# Substitutions in a minibinder against a fungal cell wall galactomannoprotein

Target, the antigenic cell wall galactomannoprotein from Nectriaceae: MRLSHMLGLASLATTAAASGASIIASMATITNTSIALNTSVATWDGGLLGTIPIVVKSTQLLVDIKNGTATANASNPLSAAEAAQVAQATTQLAGVVEDVLATIVRAKRKFDKLLLSPAILLNLELQNNATQEFSEAVVAKVPKDLQAFAKTLIEPIQNAFDAAIKKYALFSK

Starting minibinder, 76 residues: MKKTKEEIIEFLKILAKIIIETWEKSNIPIKYIKENLEDIMDELYEIADEIDDEELYELVDELKELFEEALEKLNQ

Computed backbone of the complex, before any changes:
């Protein structure tokens, strides 16, 4: 066996190992950006310049979610052990998403005063759609007999988005 | 970190565009827009005063005109 052939096999093996660990890393990135966004909104005094970190972190969050979807789509099917690790990461992410969405809902009056509530609604809808795509991409990699359970872990995220969107939709009626 | 003048100028341009575009697509009562736009403009001039920059003052004046034009179109 030639050395170049062995190196080729090793390279292929590392490419094929894009799996549960990569999805978990994507979820950690999304979690960290969500925490940063939460802090930016929670400490915001309602001024125009304070919206800069909010917009920056919200934009980064959308990118992180879309990158996560690409990672999940490229992943091999998950083993049961990998799916359990992903489920644990999903549960942690769901708690953080509930927190940041609750913070955004509490800040609605500050956004209203800047005439930004319709823009926040649009962003919530974009984030919700991107999160649904990410969730679907991850669930598609979970073993079939575990997919129903995986969907139950995502449900709190969807409920939190629905509540926030409903709160912000007042001007869209 | 601290935002440069150039970053603030570009952000305010983007923010104003977002606000105006969402007015056209939303049901914000015109009375509500009028009441809050005055406060928004006061804050914009305060930002320009604090940074004390001629280009930023010119931008804020331009944004005032853009907001007033957009509001006038809605108020037909």
């Amino acid at each position: 066996m030639r050395l170049s052939h062995m190196l080729g096999l090793a390279s292929l093996a590392t490419t094929a190992a894009a799996s549960g660990a990569s999805i978990i890393a994507s979820m950690a990135t999304i979690t960290n950006t969500s925490i940063a966004l939460n802090t930016s909104v929670a400490t915001w005094d309602g001024g125009l310049l304070g919206t800069i970190p909010i917009v920056v972190k919200s934009t980064q969050l959308l990118v992180d979610i879309k990158n996560g979807t690409a990672t999940a789509n490229a992943s091999n099917p998950l083993s049961a052990a990998e799916a359990a690790q992903v489920a644990q990461a999903t549960t942690q992410l769901a708690g953080v998403v509930e927190d940041v969405l609750a913070t955004i809902v509490r800040a609605k009056r500050k956004f209203d005063k800047l005439l930004l509530s319709p823009a926040i609604l649009l962003n919530l809808e974009l984030q919700n759609n991107a999160t649904q795509e990410f969730s679907e991409a991850v669930v598609a990699k979970v073993p079939k007999d575990l997919q129903a359970f995986a969907k139950t872990l995502i449900e709190p995220i969807q409920n939190a988005f629905d509540a926030a969107i409903k709160k912000y939709a007042l001007f869209s009626k | 970190m601290k935002k440069t003048k150039e970053e603030i100028i570009e952000f305010l341009k983007i923010l104003a565009k977002i606000i105006i575009e969402t007015w056209e697509k939303s049901n914000i009562p015109i009375k509500y827009i009028k009441e809050n736009l005055e406060d928004i403009m006061d804050e914009l001039y305060e930002i320009a005063d604090e940074i004390d920059d001629e280009e930023l003052y010119e931008l804020v004046d331009e944004l005032k005109e853009l907001f007033e034009e957009a509001l006038e179109k809605l108020n037909q």

The site has two largely hydrophobic patches. One comprises target Gly47, Leu48, Leu49, Thr51, Ile52 and Val55. The other runs from target Asp112 through Leu114, Leu115 and Leu116 to Pro118 and Ala119, with Phe171 and Ser172 alongside. The binder meets them with helices 1 and 2 and the connecting loop.

All structures and effects described here are computed by modelling the complex, and none is measured. Each mutant is compared with the parent sequence, meaning the best design up to that point.

## 1. S26A, N36D, M41L, L66E

Together, S26A, N36D, M41L and L66E are predicted to weaken binding greatly. Binder Ala26 still meets target Pro118, and binder Asp36 stays against target Lys113 and Leu115, while positions 41 and 66 remain outside the interface. However, binder Asn27 loses target Ser172 and Lys173, including a hydrogen bond to the Ser172 backbone. A disturbed loop may contribute, but no single substitution can be blamed. The parent sequence stays.

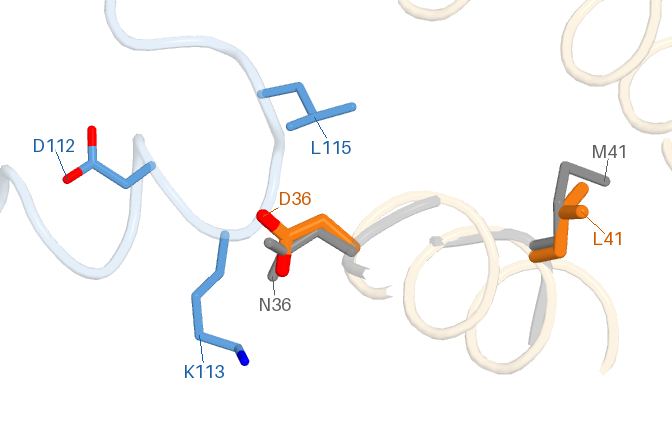
N36D and M41L with target Asp112, Lys113 and Leu115, showing old side chains in gray, new ones in orange and target residues in blue. Here and below, any dashes link polar atoms that lie close in one sampled model; the description keeps to bonds found in a majority of the models.

## 2. I18V, I19M, E43R, L44K

The mutant carrying I18V, I19M, E43R and L44K is predicted to impair binding severely. Glu43 in binder helix 2 lies against target Gly47 and Leu48 and hydrogen-bonds to the Leu48 backbone. Arg43 does neither, and binder Lys44 brings a charge beside that same leucine. These changes probably outweigh the additions in helix 1, where Met19 reaches target Leu115, and the set is dropped.

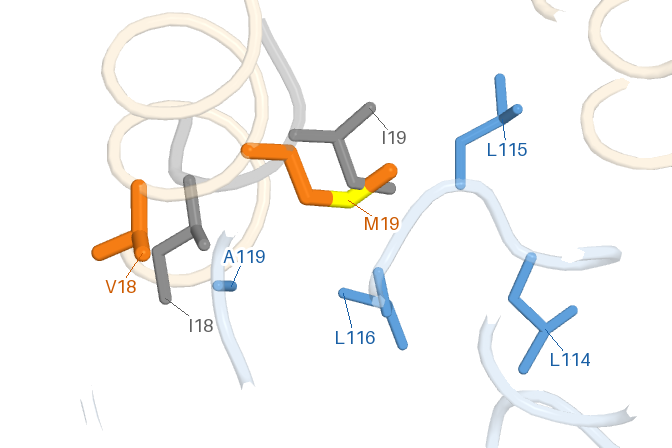
I19M and I18V beside target Leu114, Leu115, Leu116 and Ala119.

## 3. K3R, L15R, N27R, E43T

Combining K3R, L15R, N27R and E43T is predicted to weaken binding sharply, and the binder can no longer be placed reliably. In the parent sequence, which is retained, Leu15 of helix 1 rests on target Leu116. Burying arginine there would plausibly be costly, as would removing the binder's Glu43 carboxylate, but the uncertain structure cannot confirm either idea.

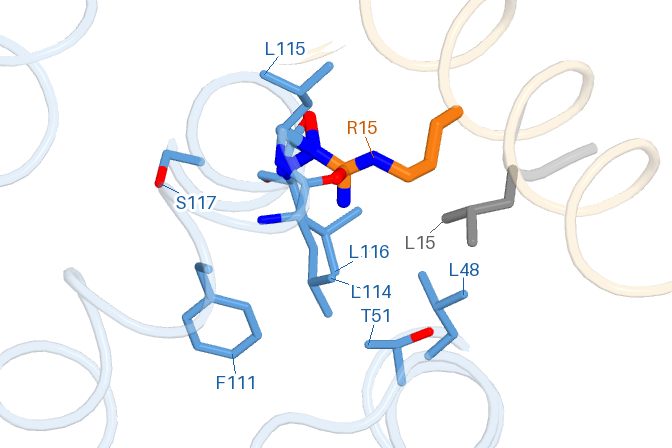
L15R with target residues including Leu48, Thr51 and Leu116.

## 4. S26V, N27D, N36E, E43Y

The set S26V, N27D, N36E and E43Y is predicted to impair binding heavily, leaving no dependable model of the complex. It replaces binder Asn27 and Glu43, which both hydrogen-bond to the target backbone. Binder Glu36 might also be repelled by target Asp112. Nothing is carried forward.

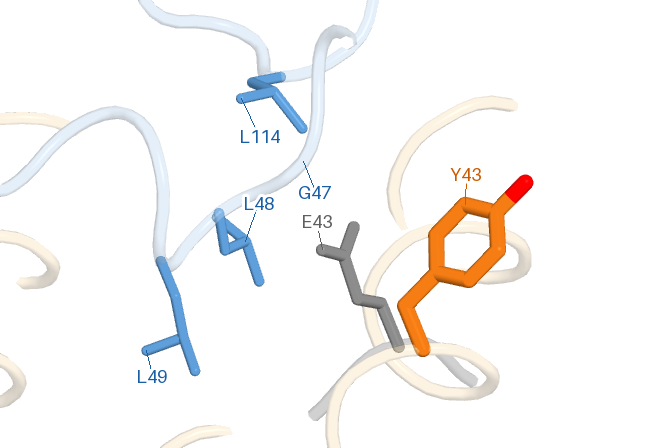
E43Y overlaid on the parent pose, with target Gly47, Leu48, Leu49 and Leu114.

## 5. T22S, Y32E

Pairing T22S with Y32E is predicted to strengthen binding. Ser22 in binder helix 1 keeps target Pro118 and adds a hydrogen bond to the backbone of target Ala119. In helix 2, Glu32 only grazes target Phe171, giving up the tyrosine's packing and its hydrogen bond to the target Asp112 backbone. Binder Asn36 now bonds to that backbone instead, which may compensate. Both substitutions enter the parent sequence.

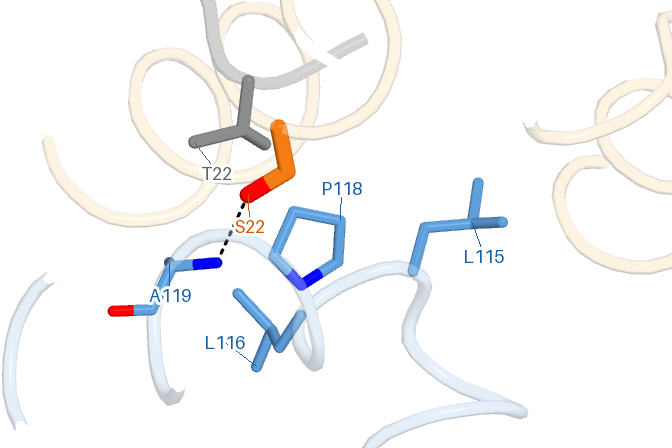
T22S beside target Leu115, Leu116, Pro118 and Ala119.

## 6. F11H, I14F, L15I, L66E

Introducing F11H, I14F, L15I and L66E is predicted to improve binding, and all four are kept. Binder His11 preserves the phenylalanine's contacts with target Thr51, Ile52 and Val55, while its polar ring adds a hydrogen bond to Thr51. The larger Phe14 reaches target Val55, where isoleucine had no lasting contact. Binder Ile15 keeps target Leu116 but loses Leu48, and binder Ile8 picks up target Leu49.

Fuller coverage of the first patch by helix 1 is a likely explanation. L66E, away from the interface in helix 3, also appears in mutant 1, so it is unlikely to account for that loss alone.

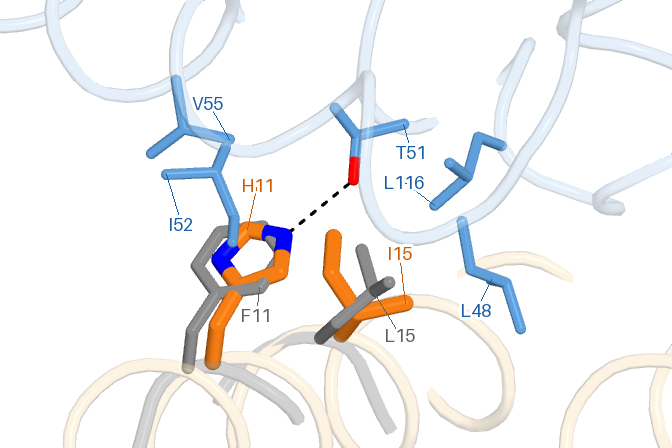
F11H and L15I with target Leu48, Thr51, Ile52, Val55 and Leu116.

## 7. F14V, E24D, S26N, I33A

With F14V, E24D, S26N and I33A, binding is predicted to weaken markedly. Binder Val14 falls short of target Val55, and binder Ala33 scarcely reaches target Leu115. The binder also shifts, separating its Ile18 from target Leu116 and its Ile28 from target Pro118. Shortening hydrophobic side chains at both patches probably loosens the fit. The parent sequence stands.

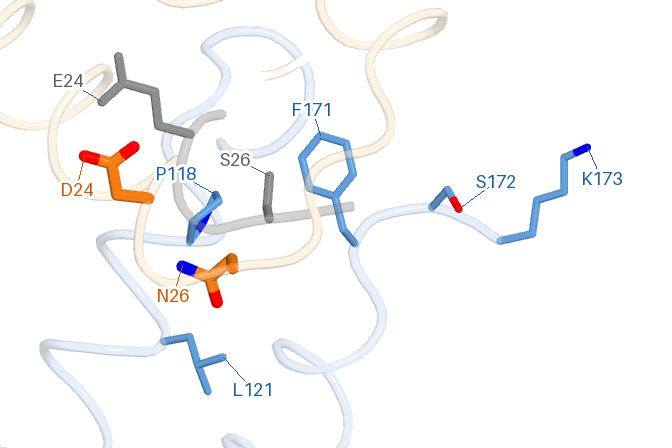
S26N and E24D with target residues including Pro118, Phe171 and Ser172.

## 8. E24Q, I28F, I40L, E43Q

The combination of E24Q, I28F, I40L and E43Q is predicted to impair binding greatly and is discarded. Phe28 in the binder loop keeps the isoleucine's partners, but Leu40 in helix 2 leaves target Leu114 and Leu115 for Leu48. Binder Gln43 retains the hydrogen bond to target Leu48 without the surrounding packing. That bond alone appears insufficient, and side-chain shape may matter even between isomers.

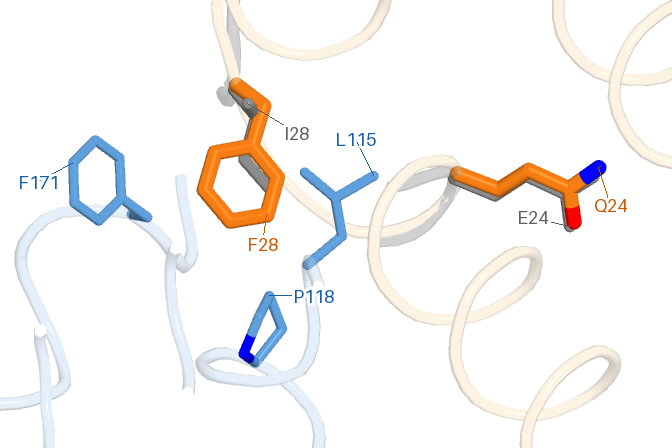
I28F and E24Q with target Leu115, Pro118 and Phe171.

## 9. N36Q, E43D

N36Q plus E43D is predicted to weaken binding drastically, with no trustworthy placement of the binder. Both substitutions in helix 2 preserve the functional group, lengthening the side chain facing target Lys113 and shortening the one facing target Leu48. This suggests that reach matters at one or both positions. Neither is adopted.

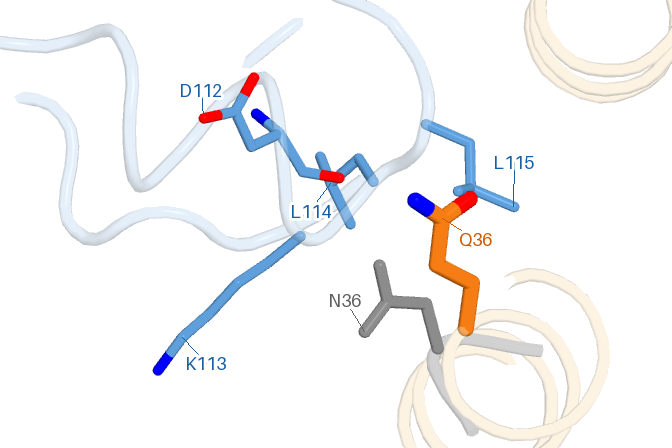
N36Q overlaid on the parent pose, with target Asp112, Lys113, Leu114 and Leu115.

## 10. P29K, I33V, E43F, I47L

Making P29K, I33V, E43F and I47L together is predicted to impair binding severely. The mutant's arrangement is uncertain, so only the old contacts offer clues. Binder Glu43 and Ile47 jointly cover target Gly47, Leu48 and Leu49, and a phenylalanine side chain cannot reproduce the glutamate's hydrogen bond. The parent sequence is unchanged.

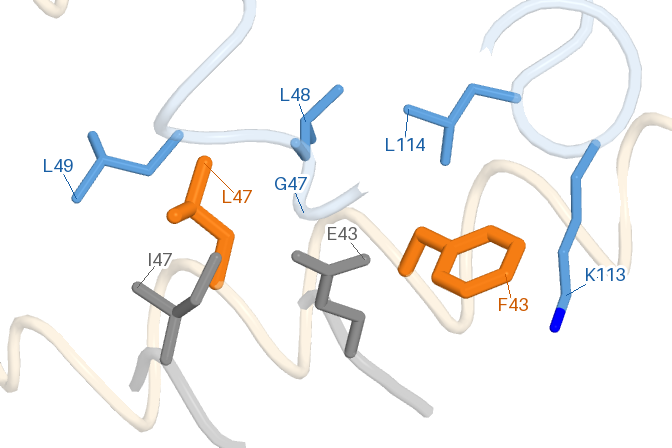
E43F and I47L with target residues including Gly47, Leu48 and Leu49.

## 11. E43D, I47V

The pair E43D and I47V is predicted to weaken binding considerably. Each binder side chain is shorter by one carbon: Asp43 loses the backbone hydrogen bond and only brushes target Gly47 and Leu48, while Val47 keeps target Leu49 but loses Leu48. Binder Ile15 gains contact with that leucine, apparently too little to make up for helix 2. The pair is set aside.

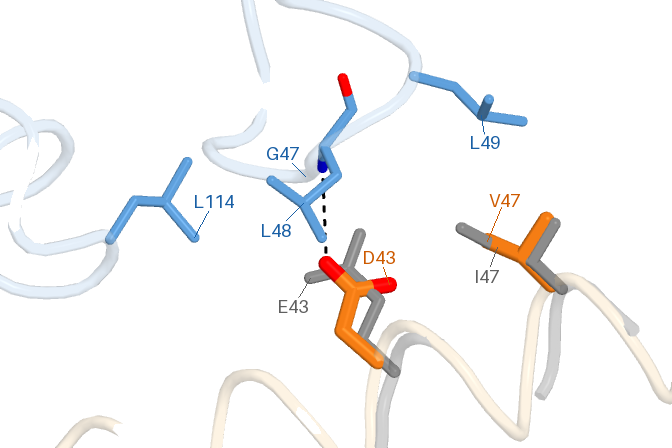
E43D and I47V facing target Gly47, Leu48, Leu49 and Leu114.

## 12. I19Y, K25Q

I19Y with K25Q is predicted to impair binding, though less than the preceding mutant. Binder Tyr19 keeps target Leu115 and Leu116 and adds packing and a backbone hydrogen bond at target Leu114. Elsewhere, binder Ile18 trades target Leu116 for Ala119, and binder Ser22 and Ile47 lose target Pro118 and Leu48, respectively. The bulky ring may gain its contacts at the expense of others. Neither substitution is kept.

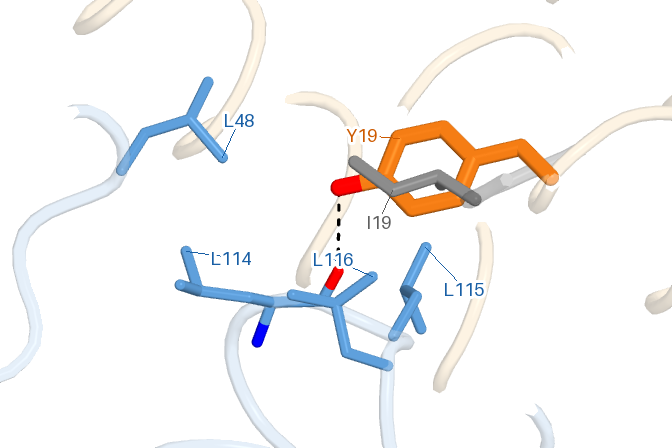
I19Y among target Leu48, Leu114, Leu115 and Leu116.

## 13. I33F, I40D

With I33F and I40D, binding is predicted to weaken sharply, and no reliable complex emerges. Both isoleucines of binder helix 2 touch target Leu115 in the parent sequence, with Ile40 also covering target Leu114. Aspartate would likely pay a large desolvation penalty against these leucines, and phenylalanine may add crowding. The isoleucines stay.

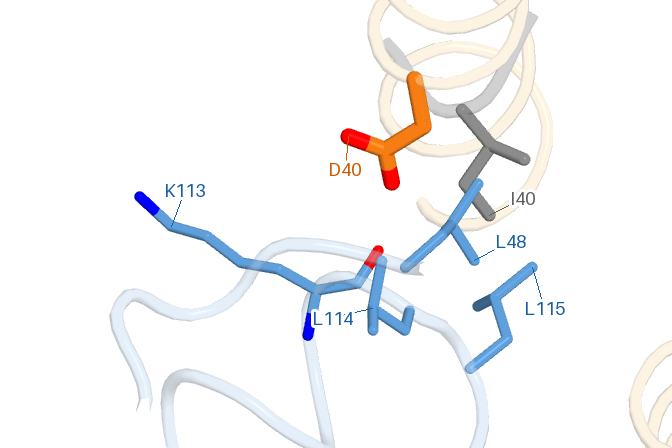
I40D overlaid on the parent pose, with target Leu48, Lys113, Leu114 and Leu115.

## 14. I8V, L12F, S22W, P29Y

The mutant with I8V, L12F, S22W and P29Y is predicted to impair binding greatly, leaving the binder's position in doubt. Binder Ser22 sits against target Pro118, where threonine also fits but tryptophan may be too large. Binder positions 8 and 12, near target Leu49, change size too, so the cause is unresolved. The parent sequence is retained.

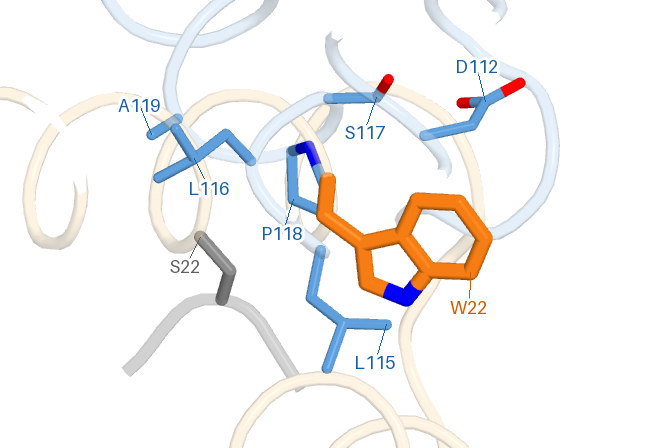
S22W overlaid on the parent pose, with target residues including Leu115, Pro118 and Ala119.

## 15. I18L, W23I, N27L, M41K

Together, I18L, W23I, N27L and M41K are predicted to strengthen binding. Binder Leu18 spans target Leu116 and Ala119. In the loop, Leu27 exchanges a main-chain hydrogen bond with target Phe171 for packing against target Pro118, which binder Ser26 releases. Binder Lys41 has no lasting target contact.

Binder positions 23 and 33 lose their packing with target Leu115, and binder Asn36 loses its bond to target Asp112. The new nonpolar contacts may outweigh these losses, although no substitution is tested alone. All four are carried forward.

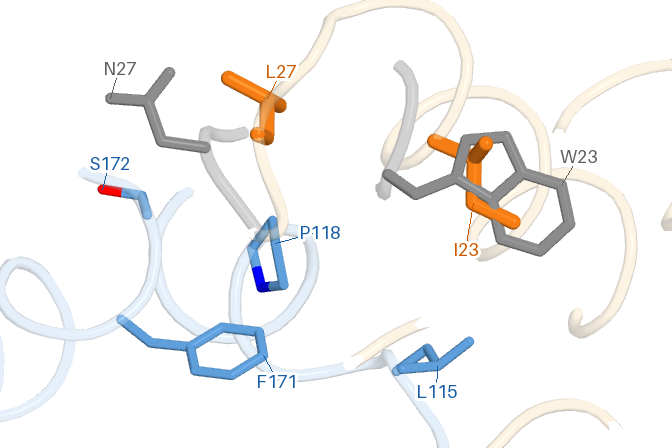
N27L and W23I with target Leu115, Pro118, Phe171 and Ser172.

## The resulting design

Mutant 15 is the best overall and is predicted to bind far more strongly than the starting design, with a confidently modelled interface. It carries F11H, I14F, L15I, I18L, T22S, W23I, N27L, Y32E, M41K and L66E.

Final sequence: MKKTKEEIIEHLKFIAKLIIESIEKSLIPIKEIKENLEDIKDELYEIADEIDDEELYELVDELKEEFEEALEKLNQ

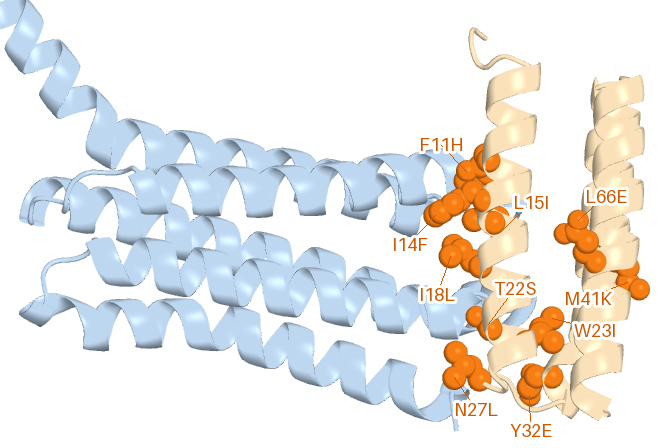
The final complex, with the target in pale blue, the binder in pale orange and side chains that differ from the start as orange spheres.

## What this target wants from a binder

The predictions favor hydrophobic coverage of both patches, with a few well-placed polar groups. Since every mutant combines substitutions, preferences at single positions are inferences.

At the first patch, they favor a ring able to hydrogen-bond at binder position 11, facing target Thr51, and a large hydrophobic residue at 14, facing target Val55. Binder Ile8, Leu44 and Ile47 cover target Leu48 and Leu49. Glutamate is favored at binder position 43, where it combines packing with a backbone hydrogen bond, and every mutant replacing it is predicted to bind far more weakly.

At the second patch, they favor aliphatic side chains at binder positions 15, 18, 19 and 40 against the target's run of leucines, and at 27 and 28 around target Pro118. A small residue suits binder position 22, and asparagine suits 36.

The predictions disfavor charges at binder positions 15, 40 and 44, bulky aromatics at 19 and 22, and shortened side chains at 43 and 47. Even conservative exchanges in helix 2 deserve caution, as does a new hydrogen bond that costs packing nearby.